The surface that this nanobody covered on its target, a PTS EIIA type-1 domain-containing protein from Buchananella hordeovulneris, combined strands bearing histidines and hydrophobic side chains with loops rich in leucines and acidic residues. The structures and changes in binding described here were all predicted, not measured.

Target sequence: MSLRLSSPLSGTIVALPEVPDAAFADELLGPTLAIAPSPGEHAVRAPCAGRVFKLHPHAFVLATADRLVLVHLGIDTLHLRGEGFTLHVAADDAVSAGQLLVTWDTAVARTRGLSPLTPVVALDGSKLRRKAKPGQVVQTGDLLAIWP

Starting nanobody: QVQLVESGGGLVQAGGSLRLSCAASGRVSSLYIMGWFRQAQGKEREFVATIILDIDLPYYTNSVKGRFTISRDDATNTVYLQMNSLKPEDTAIYYCAAGTPVRTRLLHKRSLYDYWGQGTQVTVSS

This is the structural model for those sequences.
């Protein structure tokens, strides 16, 4: 079954070499798209339905069937230790596509000199059909990719 | 530079348990993954388990799934391998390994790990 991945927030798709973390830029964790969020606070929403498998203020992993989807909010943002993030769900919660998971004030990361670029990763996947391209502006809920 | 020191190996009866520890020191903020490999006498070093440090996401080789659990303590830069239901086939030298970002999606591949410990012996007797 293919899985449709929607944008968890509004912004602009960026080319992966622009991501300042080689693990994401080189797709070491799996096929990846990256979003440069628009300025300000975001209601970060689930890119697909699933169960919250991992949950941190700065990142979450959703499980659906045998697939794991990572959304990583910013780069090196674990060092913010939760500042700028508000969680609205708990680990093991069942969530719907588009459900609010995290409120994120991107200004906190920017003020601390951290990149707000946001990878969306098909963890350990072999193939991703990308529907959004670098330079494209996306809104929350727009189709980013299909994981066949 | 990163240094890795393993501990917790030993002799245990089949069906028993051991917990291995690996303490990392040095430039640990650059690490992306930490994990365990093992090498039985006369065999090649094989992947056992690894954890993606940023998100605490574990990966296991199939033969240890359900029996071994990898975890970490962020405050002490230590990863653990809890080994339950041990079998004689688990007898090996266990090596802690750590890496910075690499170019492949094959997290089980030995070449992805830049730093290695000296190993700790685990012996499982019947």
């Amino acid at each position: 079954m293919s899985l449709r991945l929607s944008s968890p927030l509004s912004g602009t798709i960026v080319a992966l070499p622009e991501v300042p973390d080689a693990a994401f830029a080189d797709e070491l964790l799996g096929p990846t798209l990256a979003i440069a969020p628009s300025p300000g606070e975001h209601a970060v929403r689930a890119p697909c339905a699933g169960r919250v498998f991992k949950l941190h203020p700065h990142a979450f992993v959703l499980a659906t069937a045998d697939r794991l989807v990572l959304v990583h909010l910013g780069i090196d943002t674990l060092h913010l230790r939760g500042e700028g993030f508000t969680l609205h769900v708990a680990a093991d919660d069942a969530v719907s596509a588009g459900q609010l998971l995290v409120t994120w004030d991107t200004a906190v990361a920017r003020t601390r000199g951290l990149s707000p670029l946001t990878p969306v990763v098909a963890l350990d996947g072999s193939k991703l059909r990308r529907k959004a391209k670098p330079g494209q502006v996306v809104q929350t809920g727009d189709l980013l990719a299909i994981w066949p | 530079q990163v240094q890795l020191v393993e501990s917790g190996g030993g002799l245990v009866q089949a069906g028993g348990s051991l917990r291995l520890s690996c303490a990392a020191s040095g430039r640990v903020s650059s690490l992306y993954i930490m994990g365990w490999f093992r090498q039985a006498q006369g065999k090649e070093r094989e992947f056992v388990a690894t954890i993606i440090l940023d998100i605490d996401l574990p990966y296991y080789t199939n033969s240890v799934k359900g029996r071994f659990t990898i975890s970490r303590d962020d405050a002490t830069n230590t990863v653990y391998l809890q080994m339950n239901s041990l079998k004689p086939e688990d007898t090996a030298i266990y090596y802690c390994a750590a890496g910075t970002p690499v170019r492949t999606r094959l997290l089980h591949k030995r070449s992805l790990y830049d730093y290695w410990g000296q190993g700790t012996q685990v012996t499982v007797s019947s």

Residues are numbered sequentially along each chain, not by an antibody scheme. Each mutant was built on the baseline, the best design up to that point.

## Arg105 to Lys

The binder's Arg105, in CDR3, hydrogen-bonded to the backbone of target Glu27 and lay against Leu28 and Gly30. The binding prediction for Lys was no change, and the baseline stood. Lys rested on Glu27 and Leu28 without the hydrogen bond, suggesting that another long, positive side chain could serve.

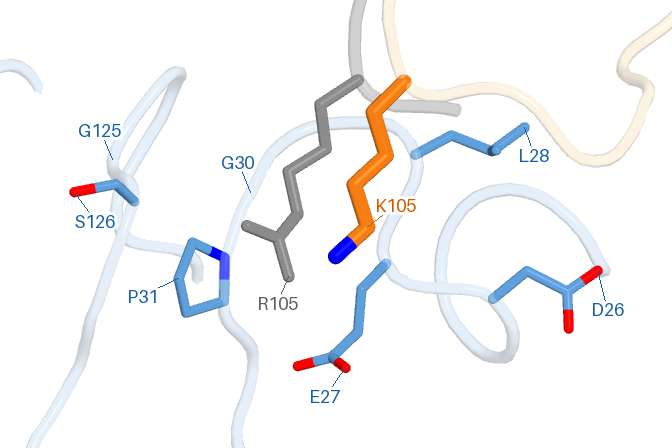
Arg105 (old, gray) to Lys (new, orange), with target residues including Glu27, Leu28 and Gly30 in blue. Only one of the repeated predictions is pictured each time, with dashes for its possible hydrogen bonds; the description keeps to bonds found in a majority of the models.

## Asp54 to Asn

In CDR2, Asp54 hydrogen-bonded to target His58 and His72 and touched Leu78. With Asn, predicted binding stayed put, so Asp remained. The similarly shaped amide still bonded to His72, while the backbone engaged His58. Gains and losses elsewhere in the interface may have balanced out.

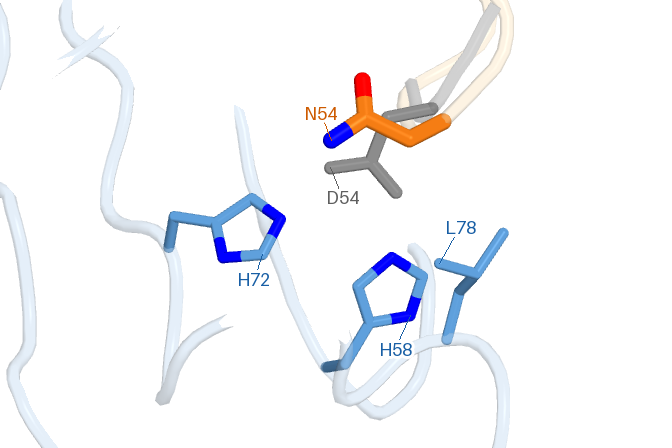
Asp54 to Asn, with target His58, His72 and Leu78.

## Pro101 to Val

Pro101 of CDR3 only grazed target Ala22 and Ala23. The Val mutant was expected to bind more avidly and became the baseline. Val made no lasting contact itself, but binder Pro58, Val102 and Arg103 gained contacts with target Phe53, Leu29 and Leu28, respectively, while binder Ile52 left Leu29. Removing proline's backbone constraint may have let the loop settle better.

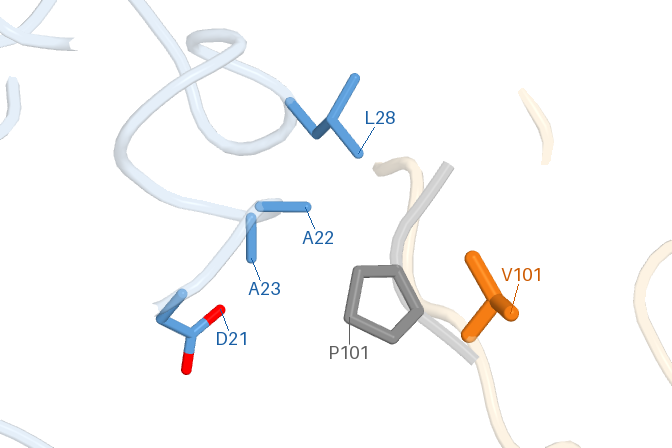
Pro101 to Val, with target Ala22, Ala23 and Leu28.

## Leu107 to Ile

Leu107, further along CDR3, had no persistent contact with the target. The computed verdict on Ile was a gain, and it joined Val101 in the baseline. Ile also stayed clear of the target, so contacts did not explain the result.

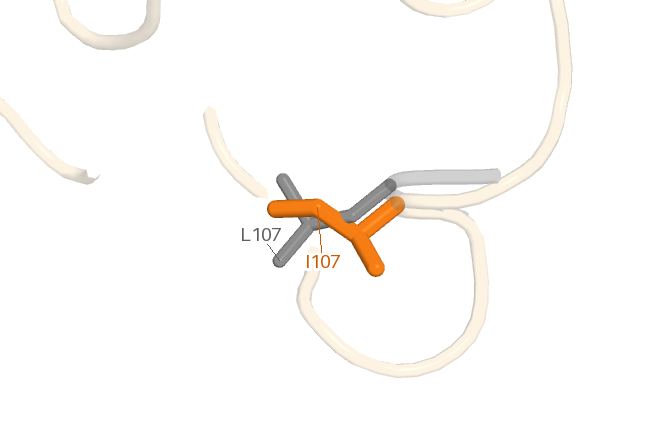
Leu107 to Ile, with no target residue near enough to show.

## Tyr59 to Ala

Tyr59 of CDR2 lay against target Asp124 and hydrogen-bonded to it. With Ala, predicted binding fell sharply, and Tyr was kept. The mutant could not be placed on the target with confidence, leaving its contacts uncertain. A methyl group probably could replace neither the ring's packing nor the hydroxyl's bond to the carboxylate.

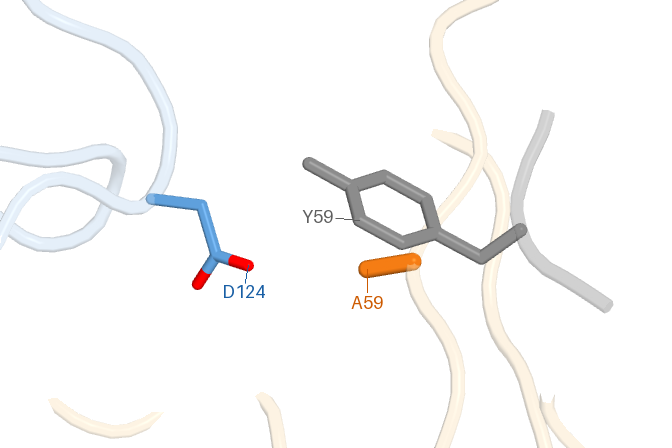
Tyr59 to Ala, with target Asp124.

## Tyr32 to Phe

In CDR1, Tyr32 hydrogen-bonded to target Asp21 and touched both it and Ala23. The Phe mutant was expected to bind less avidly than the baseline and was dropped. Its ring still met Ala23 but lost Asp21. Keeping a bulky ring near that acid without a bonding hydroxyl may have been unfavorable.

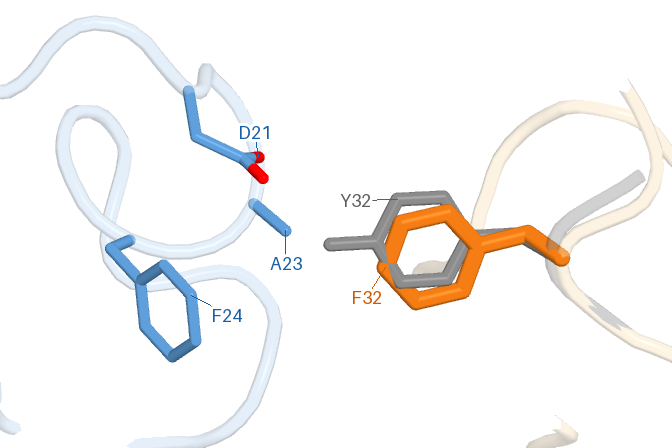
Tyr32 to Phe, with target Asp21, Ala23 and Phe24.

## Arg103 to Leu

Arg103 of CDR3 rested against target Leu28. The modelled result for Leu was a loss of binding, so the baseline held. Leu touched the same residue, leaving no clear explanation in the contacts, but a hydrophobic neighbor evidently did not guarantee that a hydrophobic replacement would help.

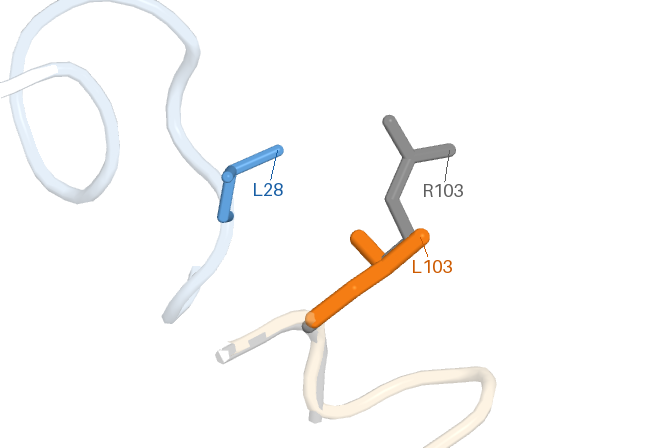
Arg103 to Leu, with target Leu28.

## Leu57 to Val

Leu57 of CDR2 sat against target Phe53 and Leu123. With Val, computed binding held level, and Leu stayed. The shorter side chain merely brushed target Lys54 and Val61, and binder Thr104 lost a hydrogen bond to the target's Leu28 backbone. A new salt bridge from binder Asp56 to Lys54 may have compensated.

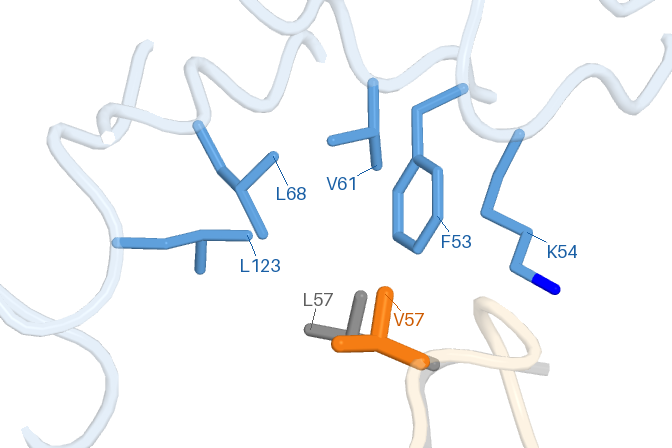
Leu57 to Val, with target Phe53, Lys54, Val61 and Leu123.

## Val102 to Gln

Val102 of CDR3 made a hydrophobic contact with target Leu29. The Gln mutant was expected to bind far less avidly and was discarded. Gln only skimmed target Asp26 and Leu28, and the binder shifted. Its Ile52 reached Leu29, but its Tyr32, Asp54 backbone and Pro58 lost their contacts with target Asp21, His58 and Phe53, respectively. The longer, polar side chain probably fitted poorly against Leu29.

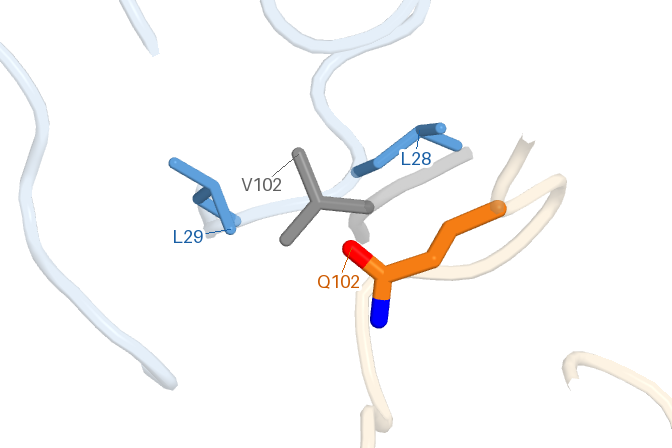
Val102 to Gln, with target Leu28 and Leu29 and the old binder superimposed on the new pose.

## Asp54 to Asn, revisited

In the baseline carrying Val101 and Ile107, Asp54 hydrogen-bonded to target His58 and His72, lay against His72, and also held His58 through its backbone. This time the prediction for Asn was a loss, and Asp was retained. Asn preserved the hydrogen bonds but not the packing on His72. The carboxylate may have mattered more in this arrangement, since the same mutation had been neutral earlier.

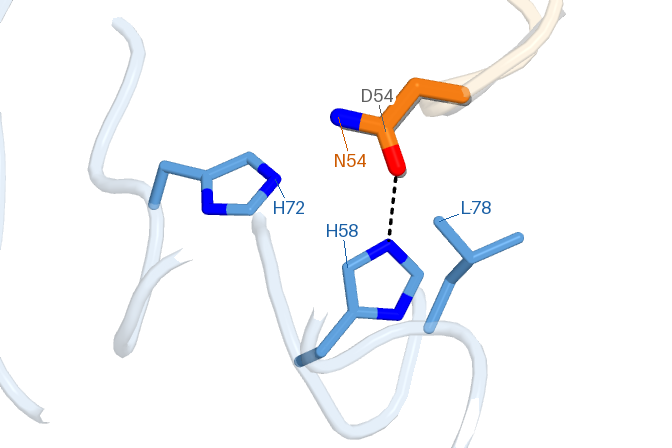
Asp54 to Asn in the later baseline, with target His58, His72 and Leu78.

## Thr104 to Val

Thr104 of CDR3 hydrogen-bonded to target Asp124 and the Leu28 backbone, paired with Leu28 backbone to backbone, and touched Leu29. With Val, predicted binding went down, and the mutation was rejected. Val kept the backbone pairing and touched Leu29 and Asp124, but the side-chain hydrogen bonds vanished, as did the bond from binder Tyr59 to Asp124. Because Val is close to Thr in shape, the missing hydroxyl was the likely cause.

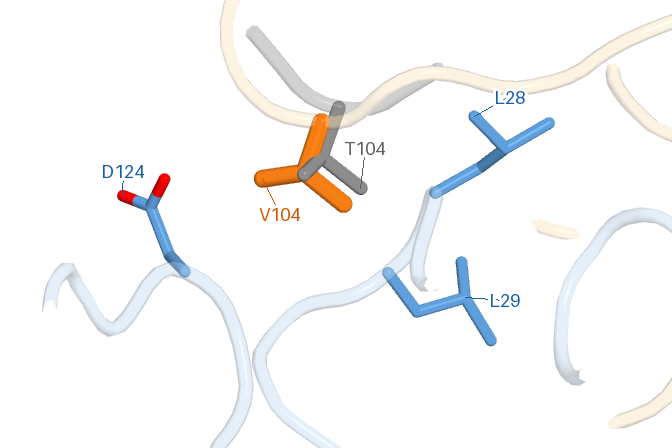
Thr104 to Val, with target Leu28, Leu29 and Asp124.

## Asp56 to Leu

Asp56 of CDR2 touched target His56 and bonded through its backbone to Lys54. The Leu mutant was expected to bind less avidly, so Asp stayed. The contacts were unchanged, though losing a negative charge near the target's lysine could have been the cost.

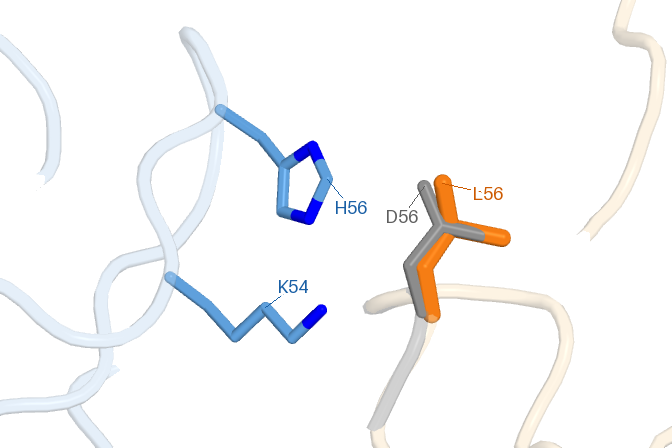
Asp56 to Leu, with target Lys54 and His56.

## Tyr32 to Val

Binder Tyr32 still bonded to target Asp21 and lay against it and Ala23. The binding forecast for Val was no change, and Tyr remained. Val made no steady contact, so the bond to Asp21 appeared dispensable. Its loss alone therefore could not explain the Phe result.

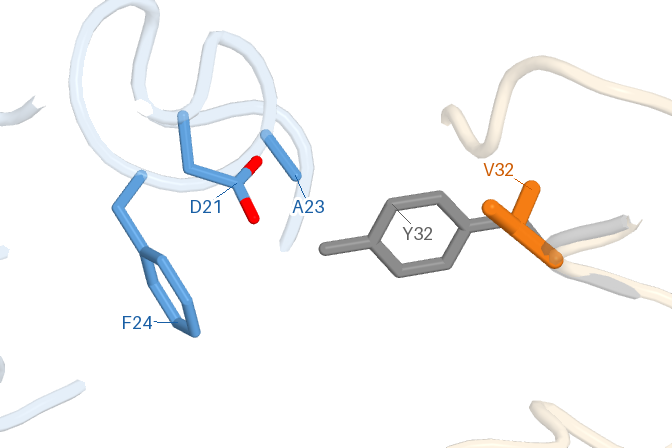
Tyr32 to Val, with target Asp21, Ala23 and Phe24.

## Asp54 to Thr

Binder Asp54 engaged target His58 and His72 through its carboxylate, and His58 through its backbone as well. With Thr, modelled binding dropped steeply, and the baseline stood. Only the backbone bond survived. Unlike Asp or Asn, the branched Thr apparently lacked the reach and geometry to bond with the histidines.

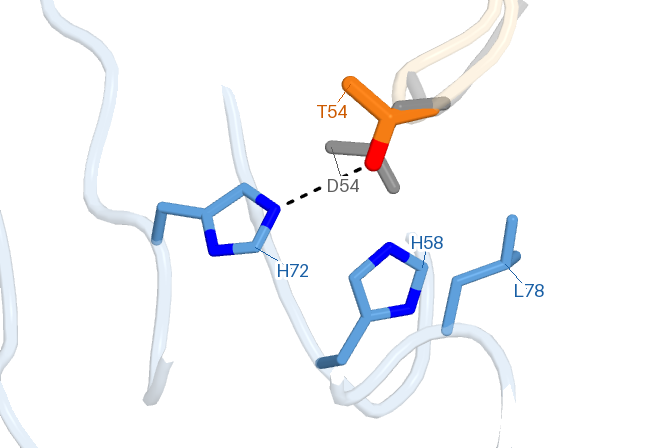
Asp54 to Thr, with target His58, His72 and Leu78.

## Arg103 to Asn

Binder Arg103 still lay on target Leu28. The Asn mutant was expected to bind more avidly and became the baseline. Asn touched Leu28 just as Arg and Leu had, so contacts did not distinguish them. A small polar residue may have better suited the loop's conformation or exposure to water.

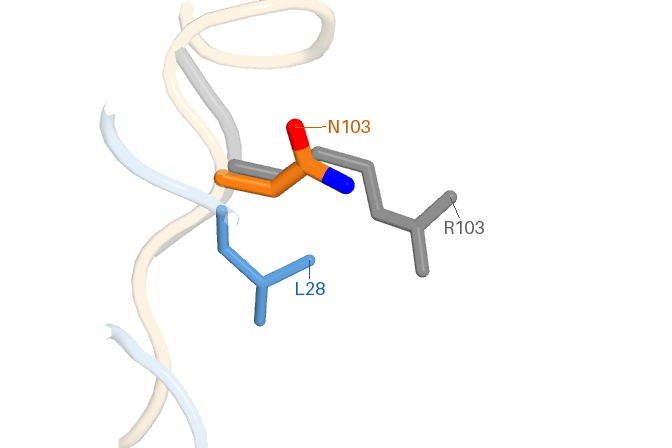
Arg103 to Asn, with target Leu28.

## Tyr32 to Lys

In the new baseline, Tyr32 bonded to target Asp21 and touched Ala23. With Lys, predicted binding stayed about the same, and Tyr was kept. Lys only brushed target Asp76, and binder Asp54 no longer packed against His72. As with Val, giving up the ring and hydroxyl together seemed to cost little.

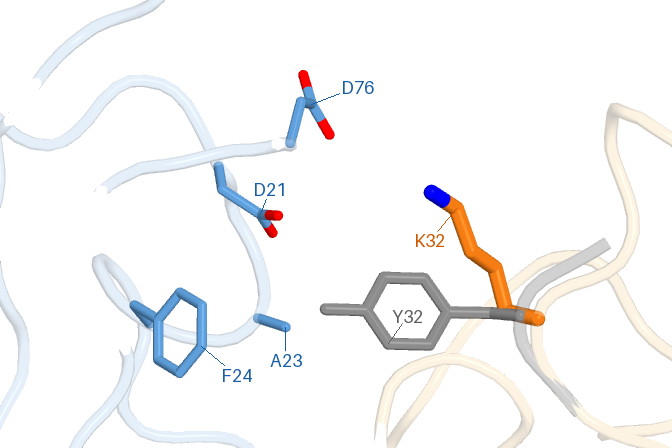
Tyr32 to Lys, with target Asp21, Ala23, Phe24 and Asp76.

## The final design and its target

The best design carried Pro101 to Val, Arg103 to Asn and Leu107 to Ile, all in CDR3. Its interface was modelled with confidence, and it was predicted to bind far better than the starting nanobody.

Final sequence: QVQLVESGGGLVQAGGSLRLSCAASGRVSSLYIMGWFRQAQGKEREFVATIILDIDLPYYTNSVKGRFTISRDDATNTVYLQMNSLKPEDTAIYYCAAGTVVNTRLIHKRSLYDYWGQGTQVTVSS

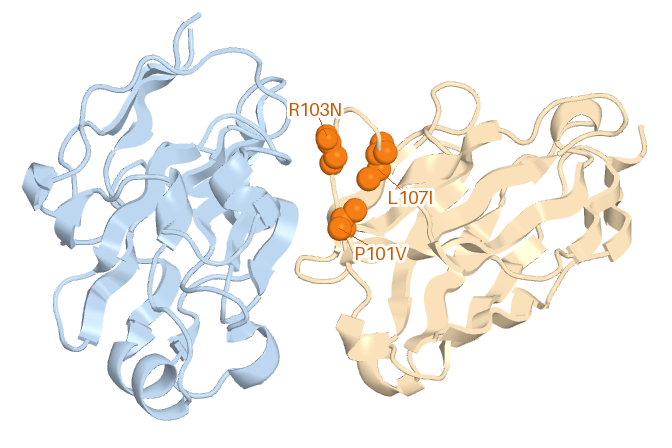
The final complex, with the target in pale blue, the binder in pale orange and the mutated side chains as orange spheres.

In CDR2, the predictions favored Asp54 against target His58 and His72, Tyr59 against Asp124, and Asp over Leu at position 56, near target Lys54. Binder Ile55, Leu57 and Pro58 covered the hydrophobic patch of target Leu70, Phe53 and Leu123, although only position 57 was varied, and it tolerated Val.

In CDR3, they favored the compact, hydrophobic Val102 against target Leu29, the hydroxyl of Thr104 between the Leu28 backbone and Asp124, and the small, polar Asn103 beside Leu28. Val101 and Ile107 helped without steady contacts of their own. Binder position 105 accepted Lys, and position 32 accepted Val or Lys but not Phe.

The predictions disfavored hydrophobic replacements at binder positions 56, 103 and 104. Above all, they argued against truncating Tyr59, putting a long polar side chain at position 102, or breaking the bonds from Asp54 to the target's histidines.